Scientist: This site on an esterase from Clostridia mixes exposed hydrophobic side chains with acidic and basic ones, across helices, strands and loops. How does a nanobody cover the greasy parts while satisfying the charges beside them?

The target sequence is: MNSKIYEGASSIIEAQWENHKVIIYLPPSWNKKGSRVYPAVLVQDGDQALKAVTPVLSELEELWSKEKGREFVLVMICPLDRLSEYTPWSAHAMSSRFPDFKGGGNEYLASLETKLLPWLSNNYKVDQENVSLLGYSLGGLISVYALTIQNCWRHVAGICSSFWYDGWMSWIESKNISKDLISLCVHYGTGEGKGKSGPMERAAEYAEKTGELLSQRLPGKVTVTKDDGGHHSFAGQRYRNGLLWLNEQLGIS

The starting nanobody is: QVQLQESGGGLVQAGGSLRLSCAASGSTSNIVMMGWYRQAPGKQRELLASILIGGSTSYADSVKDRFTISRDNAKNTVYLQINSLKPEDTAVYYCNSFVIYGPGNVRDYWGQGTQVTVSS

Predicted structure:
Amino acid sequence: MNSKIYEGASSIIEAQWENHKVIIYLPPSWNKKGSRVYPAVLVQDGDQALKAVTPVLSELEELWSKEKGREFVLVMICPLDRLSEYTPWSAHAMSSRFPDFKGGGNEYLASLETKLLPWLSNNYKVDQENVSLLGYSLGGLISVYALTIQNCWRHVAGICSSFWYDGWMSWIESKNISKDLISLCVHYGTGEGKGKSGPMERAAEYAEKTGELLSQRLPGKVTVTKDDGGHHSFAGQRYRNGLLWLNEQLGIS
Amino acid sequence: QVQLQESGGGLVQAGGSLRLSCAASGSTSNIVMMGWYRQAPGKQRELLASILIGGSTSYADSVKDRFTISRDNAKNTVYLQINSLKPEDTAVYYCNSFVIYGPGNVRDYWGQGTQVTVSS
Repeated sequence: MNSKIYEGASSIIEAQWENHKVIIYLPPSWNKKGSRVYPAVLVQDGDQALKAVTPVLSELEELWSKEKGREFVLVMICPLDRLSEYTPWSAHAMSSRFPDFKGGGNEYLASLETKLLPWLSNNYKVDQENVSLLGYSLGGLISVYALTIQNCWRHVAGICSSFWYDGWMSWIESKNISKDLISLCVHYGTGEGKGKSGPMERAAEYAEKTGELLSQRLPGKVTVTKDDGGHHSFAGQRYRNGLLWLNEQLGIS
Repeated sequence: QVQLQESGGGLVQAGGSLRLSCAASGSTSNIVMMGWYRQAPGKQRELLASILIGGSTSYADSVKDRFTISRDNAKNTVYLQINSLKPEDTAVYYCNSFVIYGPGNVRDYWGQGTQVTVSS
């Protein structure tokens, strides 16, 4: 059963896809009875993202009314087991305050491609050939990791992605990236990691190195941006910039 | 306008439990999500748990196994059951309600907070 969070010209609904909660934004021209299909943006950490995303929607709708960018369905996916679903392999916990990472990311990404995309196509008029990812922190990590094992993602925005994750640098140095990817944005704060210990202390360095590596391998496809904040700084503005960047990319392609 | 009043904080020994309450009053019909946050001195406010209007719950990774958010619609009240408390859980706990009036027209409402102090 679906619950309405907001209904007007556009709408926001809470739905269930298998065991996951999903929060779905349907743009102003979306009509159940119409024939139009839409690109989609999948946002990791959906319930946390709702607060950051909702303020941006009026700006997006204004841009679309001026024919800037392209209307899309926004799908905010709430994780079931975040430390498992958003990690590519198992690793030790960040600190004694947290459980170990279980590395269930391959199964999670497979379920997105083989189950979620058809479900969105069938129920919400999504063009499953035109789906993009947006993620923050571990959500950013898993979204960029997806490009090393899948070919179905058009655009990816990774914000403050957890590239300090044990084994990540070795993995990304050795792996091919999907040739079907059109564009990638890597955004990080230069202050990320300050005051931390262990691998997290170098978070900004790992983000910079990942961005440089991907730019070299994918010429013309990678945008690397930064601000001077820490991991949690400017989160609202970072989501806004990610969504505006995606809107621009979808409008070109 | 939404007003939020937290209660149920206090001093508790490590390993203990508390049940925090947040009563919402005023114009509550447009609340789409309620949540619990905490803030220790000198630290950033952190989200602990949230509950959507449809009943779906979410938890921060650091508290997932120990905290439970619930709602009593008849009383317009949300609860946070906090178990197996540790000294590092010491903080002011805040209730939040998130209201959507339209795209880009959103409001957060906060309570005054309730102190939780965990002693060893």

Colleague: Every structure and outcome here is a prediction, with no affinity measurement behind it. Numbering runs sequentially along each chain, without an antibody scheme. At the start, the binder's CDR2 lies against target Glu14, Lys21 and Ile23, while CDR3 covers target Tyr6 and the helix around Thr54. Binder Met33, Tyr37, Asn96, Phe98 and Asp108 surround target Lys51. Each step mutates the template, meaning the best design so far.

Scientist: What does Gly55Arg do in the binder's CDR2?

Colleague: It underperforms in silico. Neither glycine nor arginine keeps a steady contact with the target, so the contacts offer no explanation. The loop may need glycine's backbone freedom.

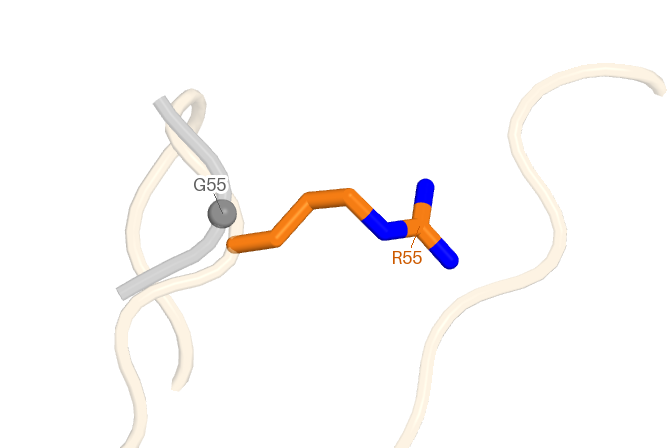
Gly55Arg has no target residue near enough to draw; close-ups show old side chains in gray, new ones in orange and target residues in blue. Each close-up shows one of several predicted models, with close polar atoms joined by dashes; the text goes by what most predictions agree on, which may be fewer bonds.

Scientist: And Tyr101Gln together with Asp108Asn, in CDR3?

Colleague: Predicted affinity is far lower, and the variant cannot be placed reliably on the target. Tyr101 only grazes target Tyr6, whereas Asp108 forms a salt bridge with target Lys51. Losing that charge is a plausible cause, but this step cannot separate the mutations.

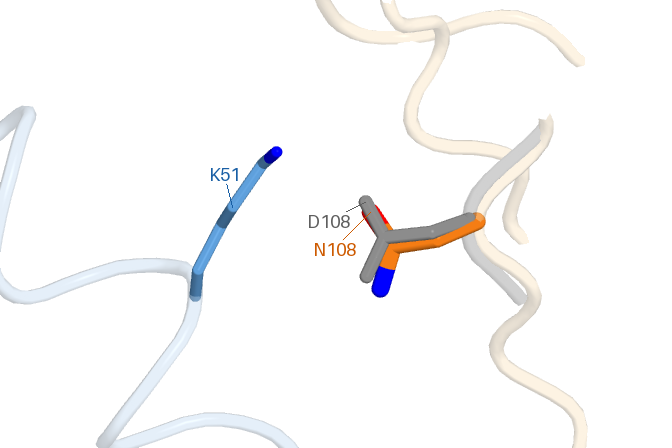
Asp108Asn is laid onto the earlier design's pose, with target Lys51.

Scientist: What about Ser58Asp in CDR2?

Colleague: That underperforms in silico. The binder's serine hydrogen-bonds to target Asp47. Aspartate still lies against that residue, but replaces the bond with neighbouring negative charges that probably repel.

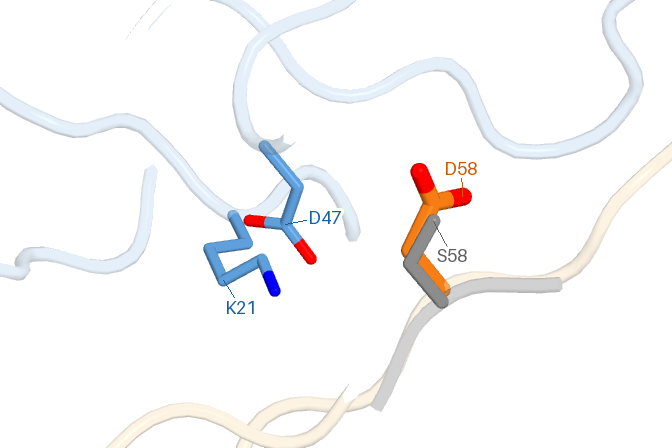
Ser58Asp is shown with target Lys21 and Asp47.

Scientist: How does Tyr101Leu fare?

Colleague: It outperforms the starting design in silico and becomes the template. Leucine just brushes target Tyr6, as tyrosine does, so the contacts leave the gain unexplained.

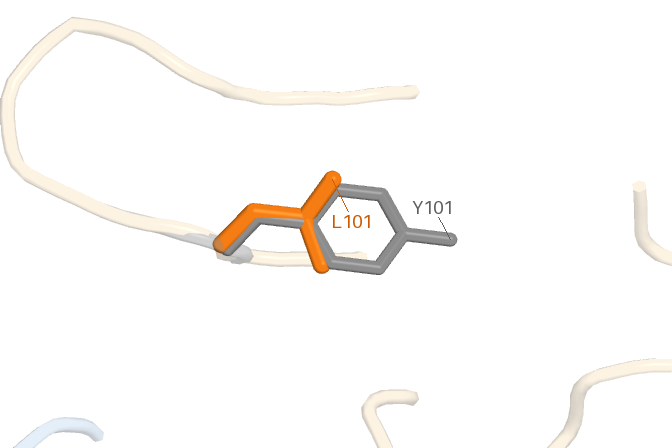
Tyr101Leu is shown, with no target residue close enough to draw.

Scientist: Suppose CDR2 takes Ser56Pro.

Colleague: Predicted affinity is lower. Serine hydrogen-bonds to target Glu14 through both backbone and side chain. Proline still rests on target Lys21, but has neither a hydroxyl nor a backbone NH to donate. Losing those bonds seems to outweigh gains elsewhere, including a hydrogen bond from binder Ser58 to target Gln48.

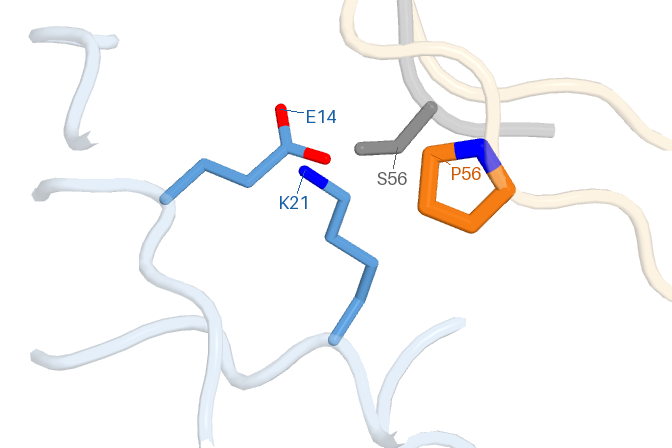
Ser56Pro is shown with target Glu14 and Lys21.

Scientist: What happens with Gly104Leu in CDR3?

Colleague: Predicted affinity is higher, and the mutation is carried forward. Glycine offers a backbone hydrogen bond to target Thr54. Leucine gives that up and settles against target Tyr6, Leu57 and Ser58, while binder Pro103 draws away from Tyr6 and Leu57. Burying a nonpolar side chain on this patch probably repays the lost bond.

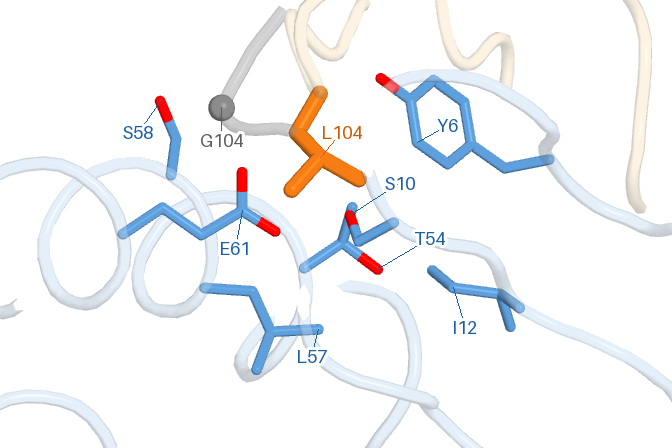
Gly104Leu is shown with target residues including Tyr6, Thr54, Leu57 and Ser58.

Scientist: And Phe98Glu in the same loop?

Colleague: It underperforms badly in silico, with no dependable binding arrangement. The binder's phenylalanine lies against target Lys51 and Thr54. Although glutamate might seem a natural partner for lysine, much of a lysine side chain is hydrocarbon. The position likely needs the ring's broad nonpolar face, and a partly buried charge would be costly.

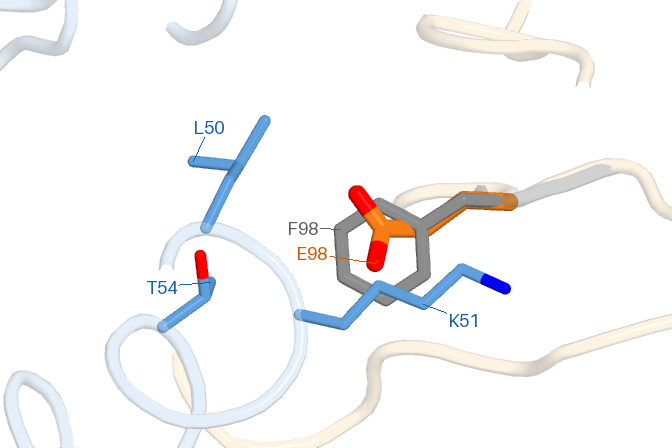
Phe98Glu is laid onto the earlier design's pose, with target Leu50, Lys51 and Thr54.

Scientist: What does Leu52Gln do in CDR2?

Colleague: Predicted affinity is much lower. Leucine nestles against target Ile23, while glutamine only skims target Ile5, Glu14, Ile23 and Leu50. Binder Asp108 also loses its packing against target Lys51. A polar amide seems poorly suited to these mostly hydrophobic neighbours.

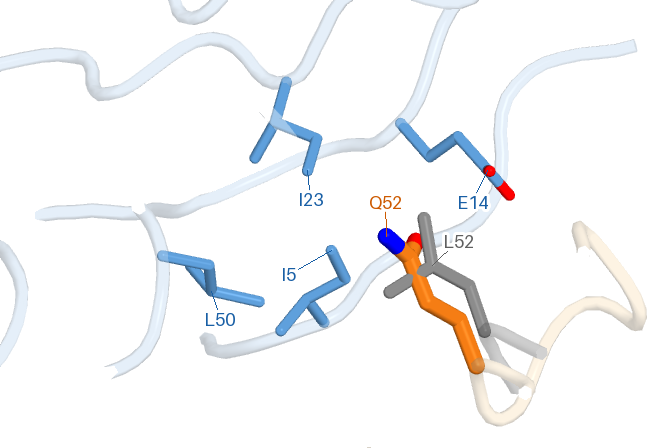
Leu52Gln is shown with target Ile5, Glu14, Ile23 and Leu50.

Scientist: What if Leu101Tyr restores the original residue?

Colleague: The prediction is essentially unchanged, so the template keeps leucine. Either residue makes only glancing contact with target Tyr6. Leucine's earlier advantage does not reappear with Leu104 present.

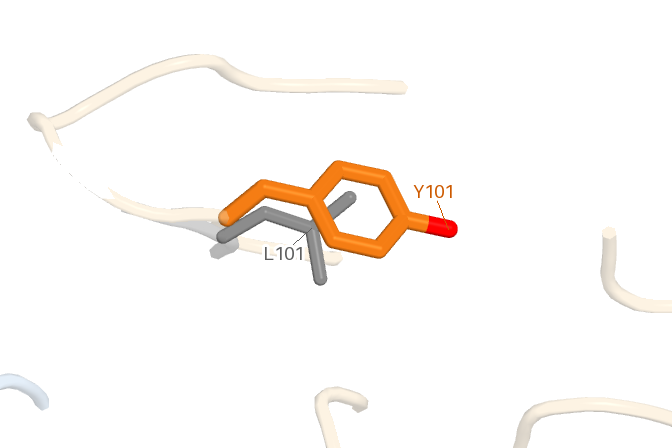
Leu101Tyr is shown, with no target residue within drawing range.

Scientist: How about Gly102Arg with Pro103Gly, in CDR3?

Colleague: The pair outperforms the template in silico, and both mutations are kept. Position 102 hardly reaches target Tyr6 before or after. Pro103 only brushes target Tyr6 and Ser58, but Gly103 forms backbone hydrogen bonds to both. A more flexible backbone may let the loop settle closer, though neither mutation can be credited alone.

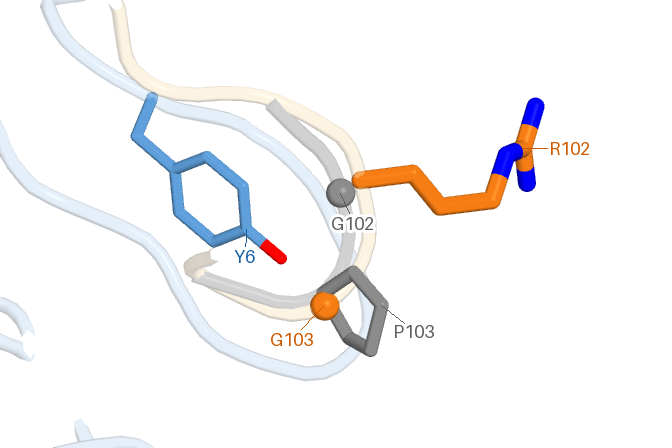
Gly102Arg and Pro103Gly are shown with target Tyr6.

Scientist: And Leu104Gly combined with Val106Thr?

Colleague: Predicted affinity is far lower. Leu104's packing on target Tyr6, Leu57 and Ser58 largely disappears, along with its backbone bond to Tyr6, and binder Gly103 loses its hydrogen bonds. Thr106 sits on target Thr54 and Pro55 just as valine does. The visible damage centres on position 104, but the more polar threonine could contribute.

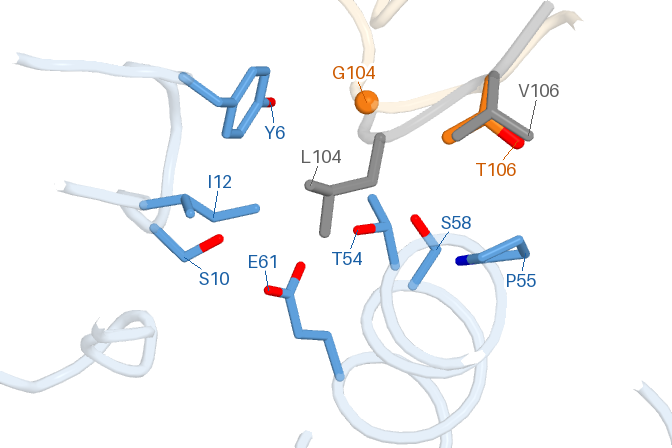
Leu104Gly and Val106Thr are shown with target residues including Tyr6, Thr54, Pro55 and Ser58.

Scientist: What comes of Ile53Val in CDR2 plus Leu104Ile?

Colleague: They perform about level with the template in silico and are not adopted. Either residue at 53 scarcely meets target Lys4 and Ile5. Ile104 keeps leucine's contacts and adds target Thr54, while binder Gly103 loses its bond to target Ser58. Another branched hydrophobic side chain appears acceptable at 104, at least in this pairing.

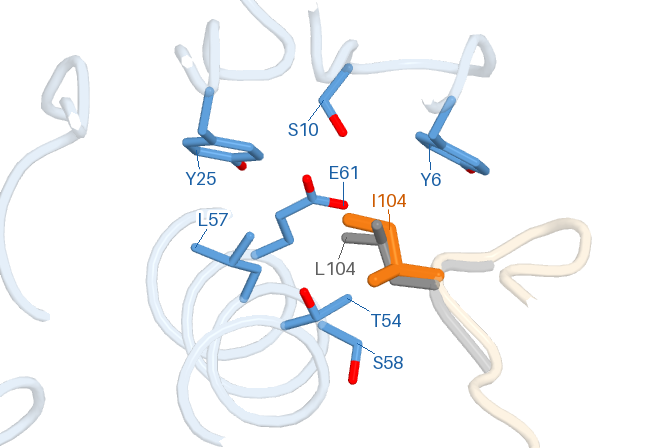
Leu104Ile is shown with target residues including Tyr6, Thr54, Leu57 and Ser58.

Scientist: And Leu104Gln?

Colleague: It underperforms in silico. Glutamine covers the same patch, reaches target Thr54 and hydrogen-bonds to target Ser10 and Glu61. However, its backbone bond to target Tyr6 is gone, as are binder Gly103's bond to target Ser58 and binder Asp61's salt bridge to target Arg82. The new polar contacts apparently cannot repay those losses and the cost of stripping water from an amide.

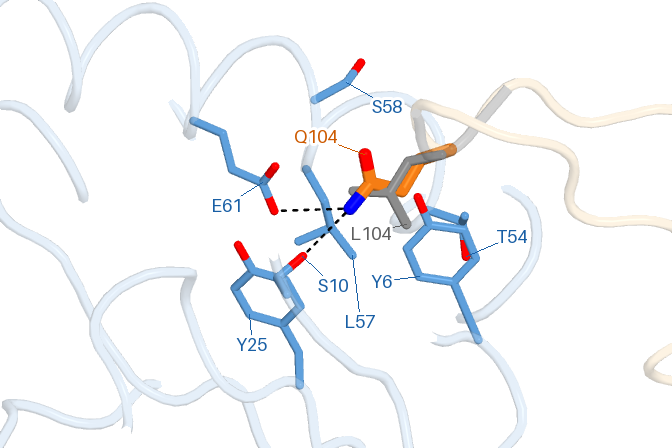
Leu104Gln is shown with target residues including Tyr6, Ser10, Leu57 and Glu61.

Scientist: How does Leu52Met compare?

Colleague: Predicted affinity holds about steady, and leucine stays. In this template leucine contacts target Glu14, Lys21 and Ile23, whereas methionine lies against Ile5, Glu14 and Leu50. Taken with the glutamine result, this suggests that nonpolar character matters more here than exact shape.

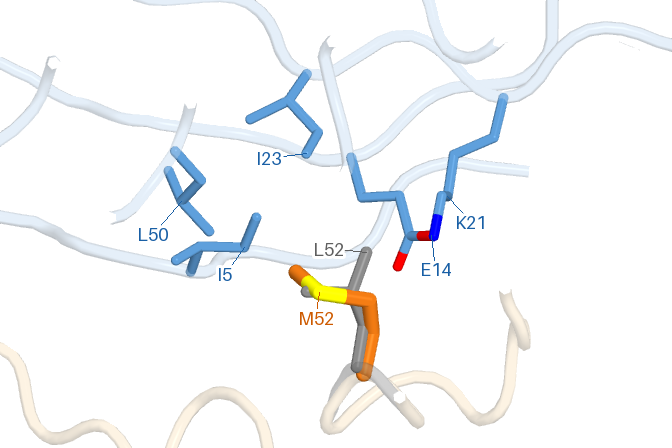
Leu52Met is shown with target Ile5, Glu14, Lys21, Ile23 and Leu50.

Scientist: What does Leu101Tyr do with Arg102 and Gly103 beside it?

Colleague: It makes no appreciable difference in silico, so the template stands. Both residues again merely graze target Tyr6, which fits a position at the edge of the interface.

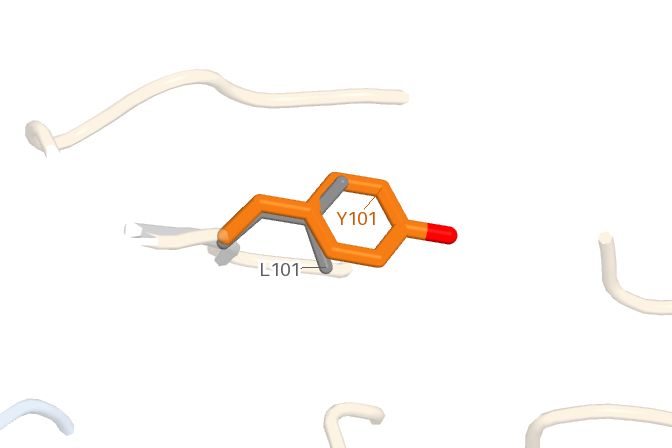
Leu101Tyr is shown, with no target residue near enough to include.

Scientist: And Leu104Gly by itself?

Colleague: Predicted affinity is lower. Glycine keeps the backbone bond to target Tyr6 but loses the packing on Tyr6, Leu57 and Ser58, and binder Gly103's hydrogen bonds vanish. Leucine therefore seems both to cover the patch and to steady the loop. The drop is milder than with Val106Thr included, suggesting that threonine adds a penalty in that pairing.

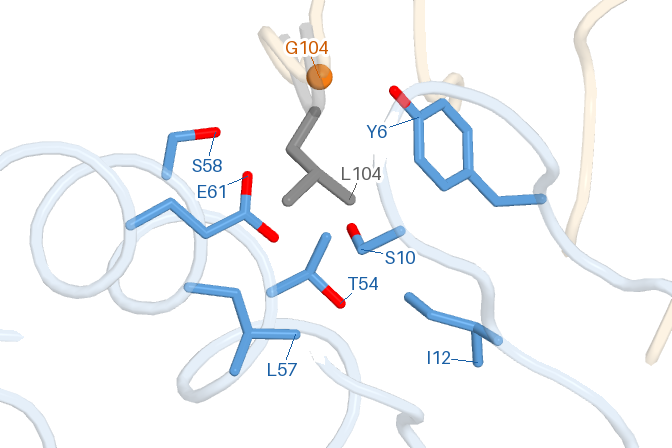
Leu104Gly is shown with target residues including Tyr6, Leu57 and Ser58.

Scientist: Which design is best overall?

Colleague: The one carrying Tyr101Leu, Gly102Arg, Pro103Gly and Gly104Leu, all in CDR3. It far outperforms the starting nanobody in silico, and its interface is predicted with confidence.

Its sequence is: QVQLQESGGGLVQAGGSLRLSCAASGSTSNIVMMGWYRQAPGKQRELLASILIGGSTSYADSVKDRFTISRDNAKNTVYLQINSLKPEDTAVYYCNSFVILRGLNVRDYWGQGTQVTVSS

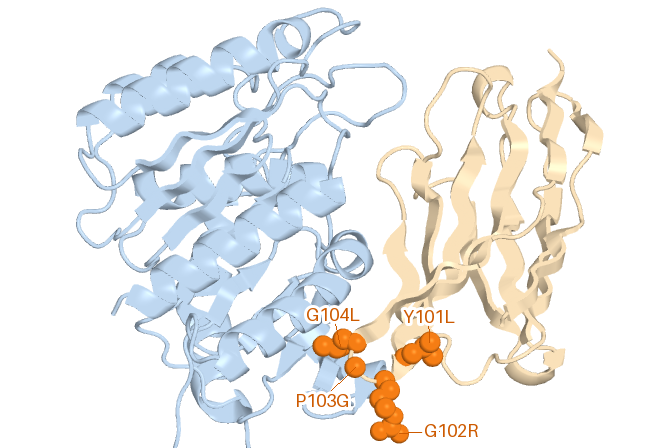
The final complex shows the target in pale blue, the binder in pale orange and the side chains that differ from the start as orange spheres.

Scientist: So what does this target want from a binder?

Colleague: The predictions favor a branched hydrophobic side chain at binder position 104, covering target Tyr6, Leu57 and Ser58. Beside it they favor the Arg102 and Gly103 pair, with glycine's backbone bonding to the target. They also favor leucine or methionine at 52, and phenylalanine at 98 against target Lys51. Binder Asp108's salt bridge to that lysine and Val106's contact with target Thr54 and Pro55 look worth keeping, though both residues change only alongside another mutation. Binder Ser56 and Ser58 supply small hydrogen-bond donors for target Glu14 and Asp47, while position 101 accepts leucine or tyrosine in the later templates.

The predictions disfavor glutamine at 52 or 104, glutamate at 98, glycine at 104, proline at 56, arginine at 55 and an acid facing target Asp47. Overall, they favor nonpolar cover on the greasy patches, with complementary polar partners kept for the charges around them.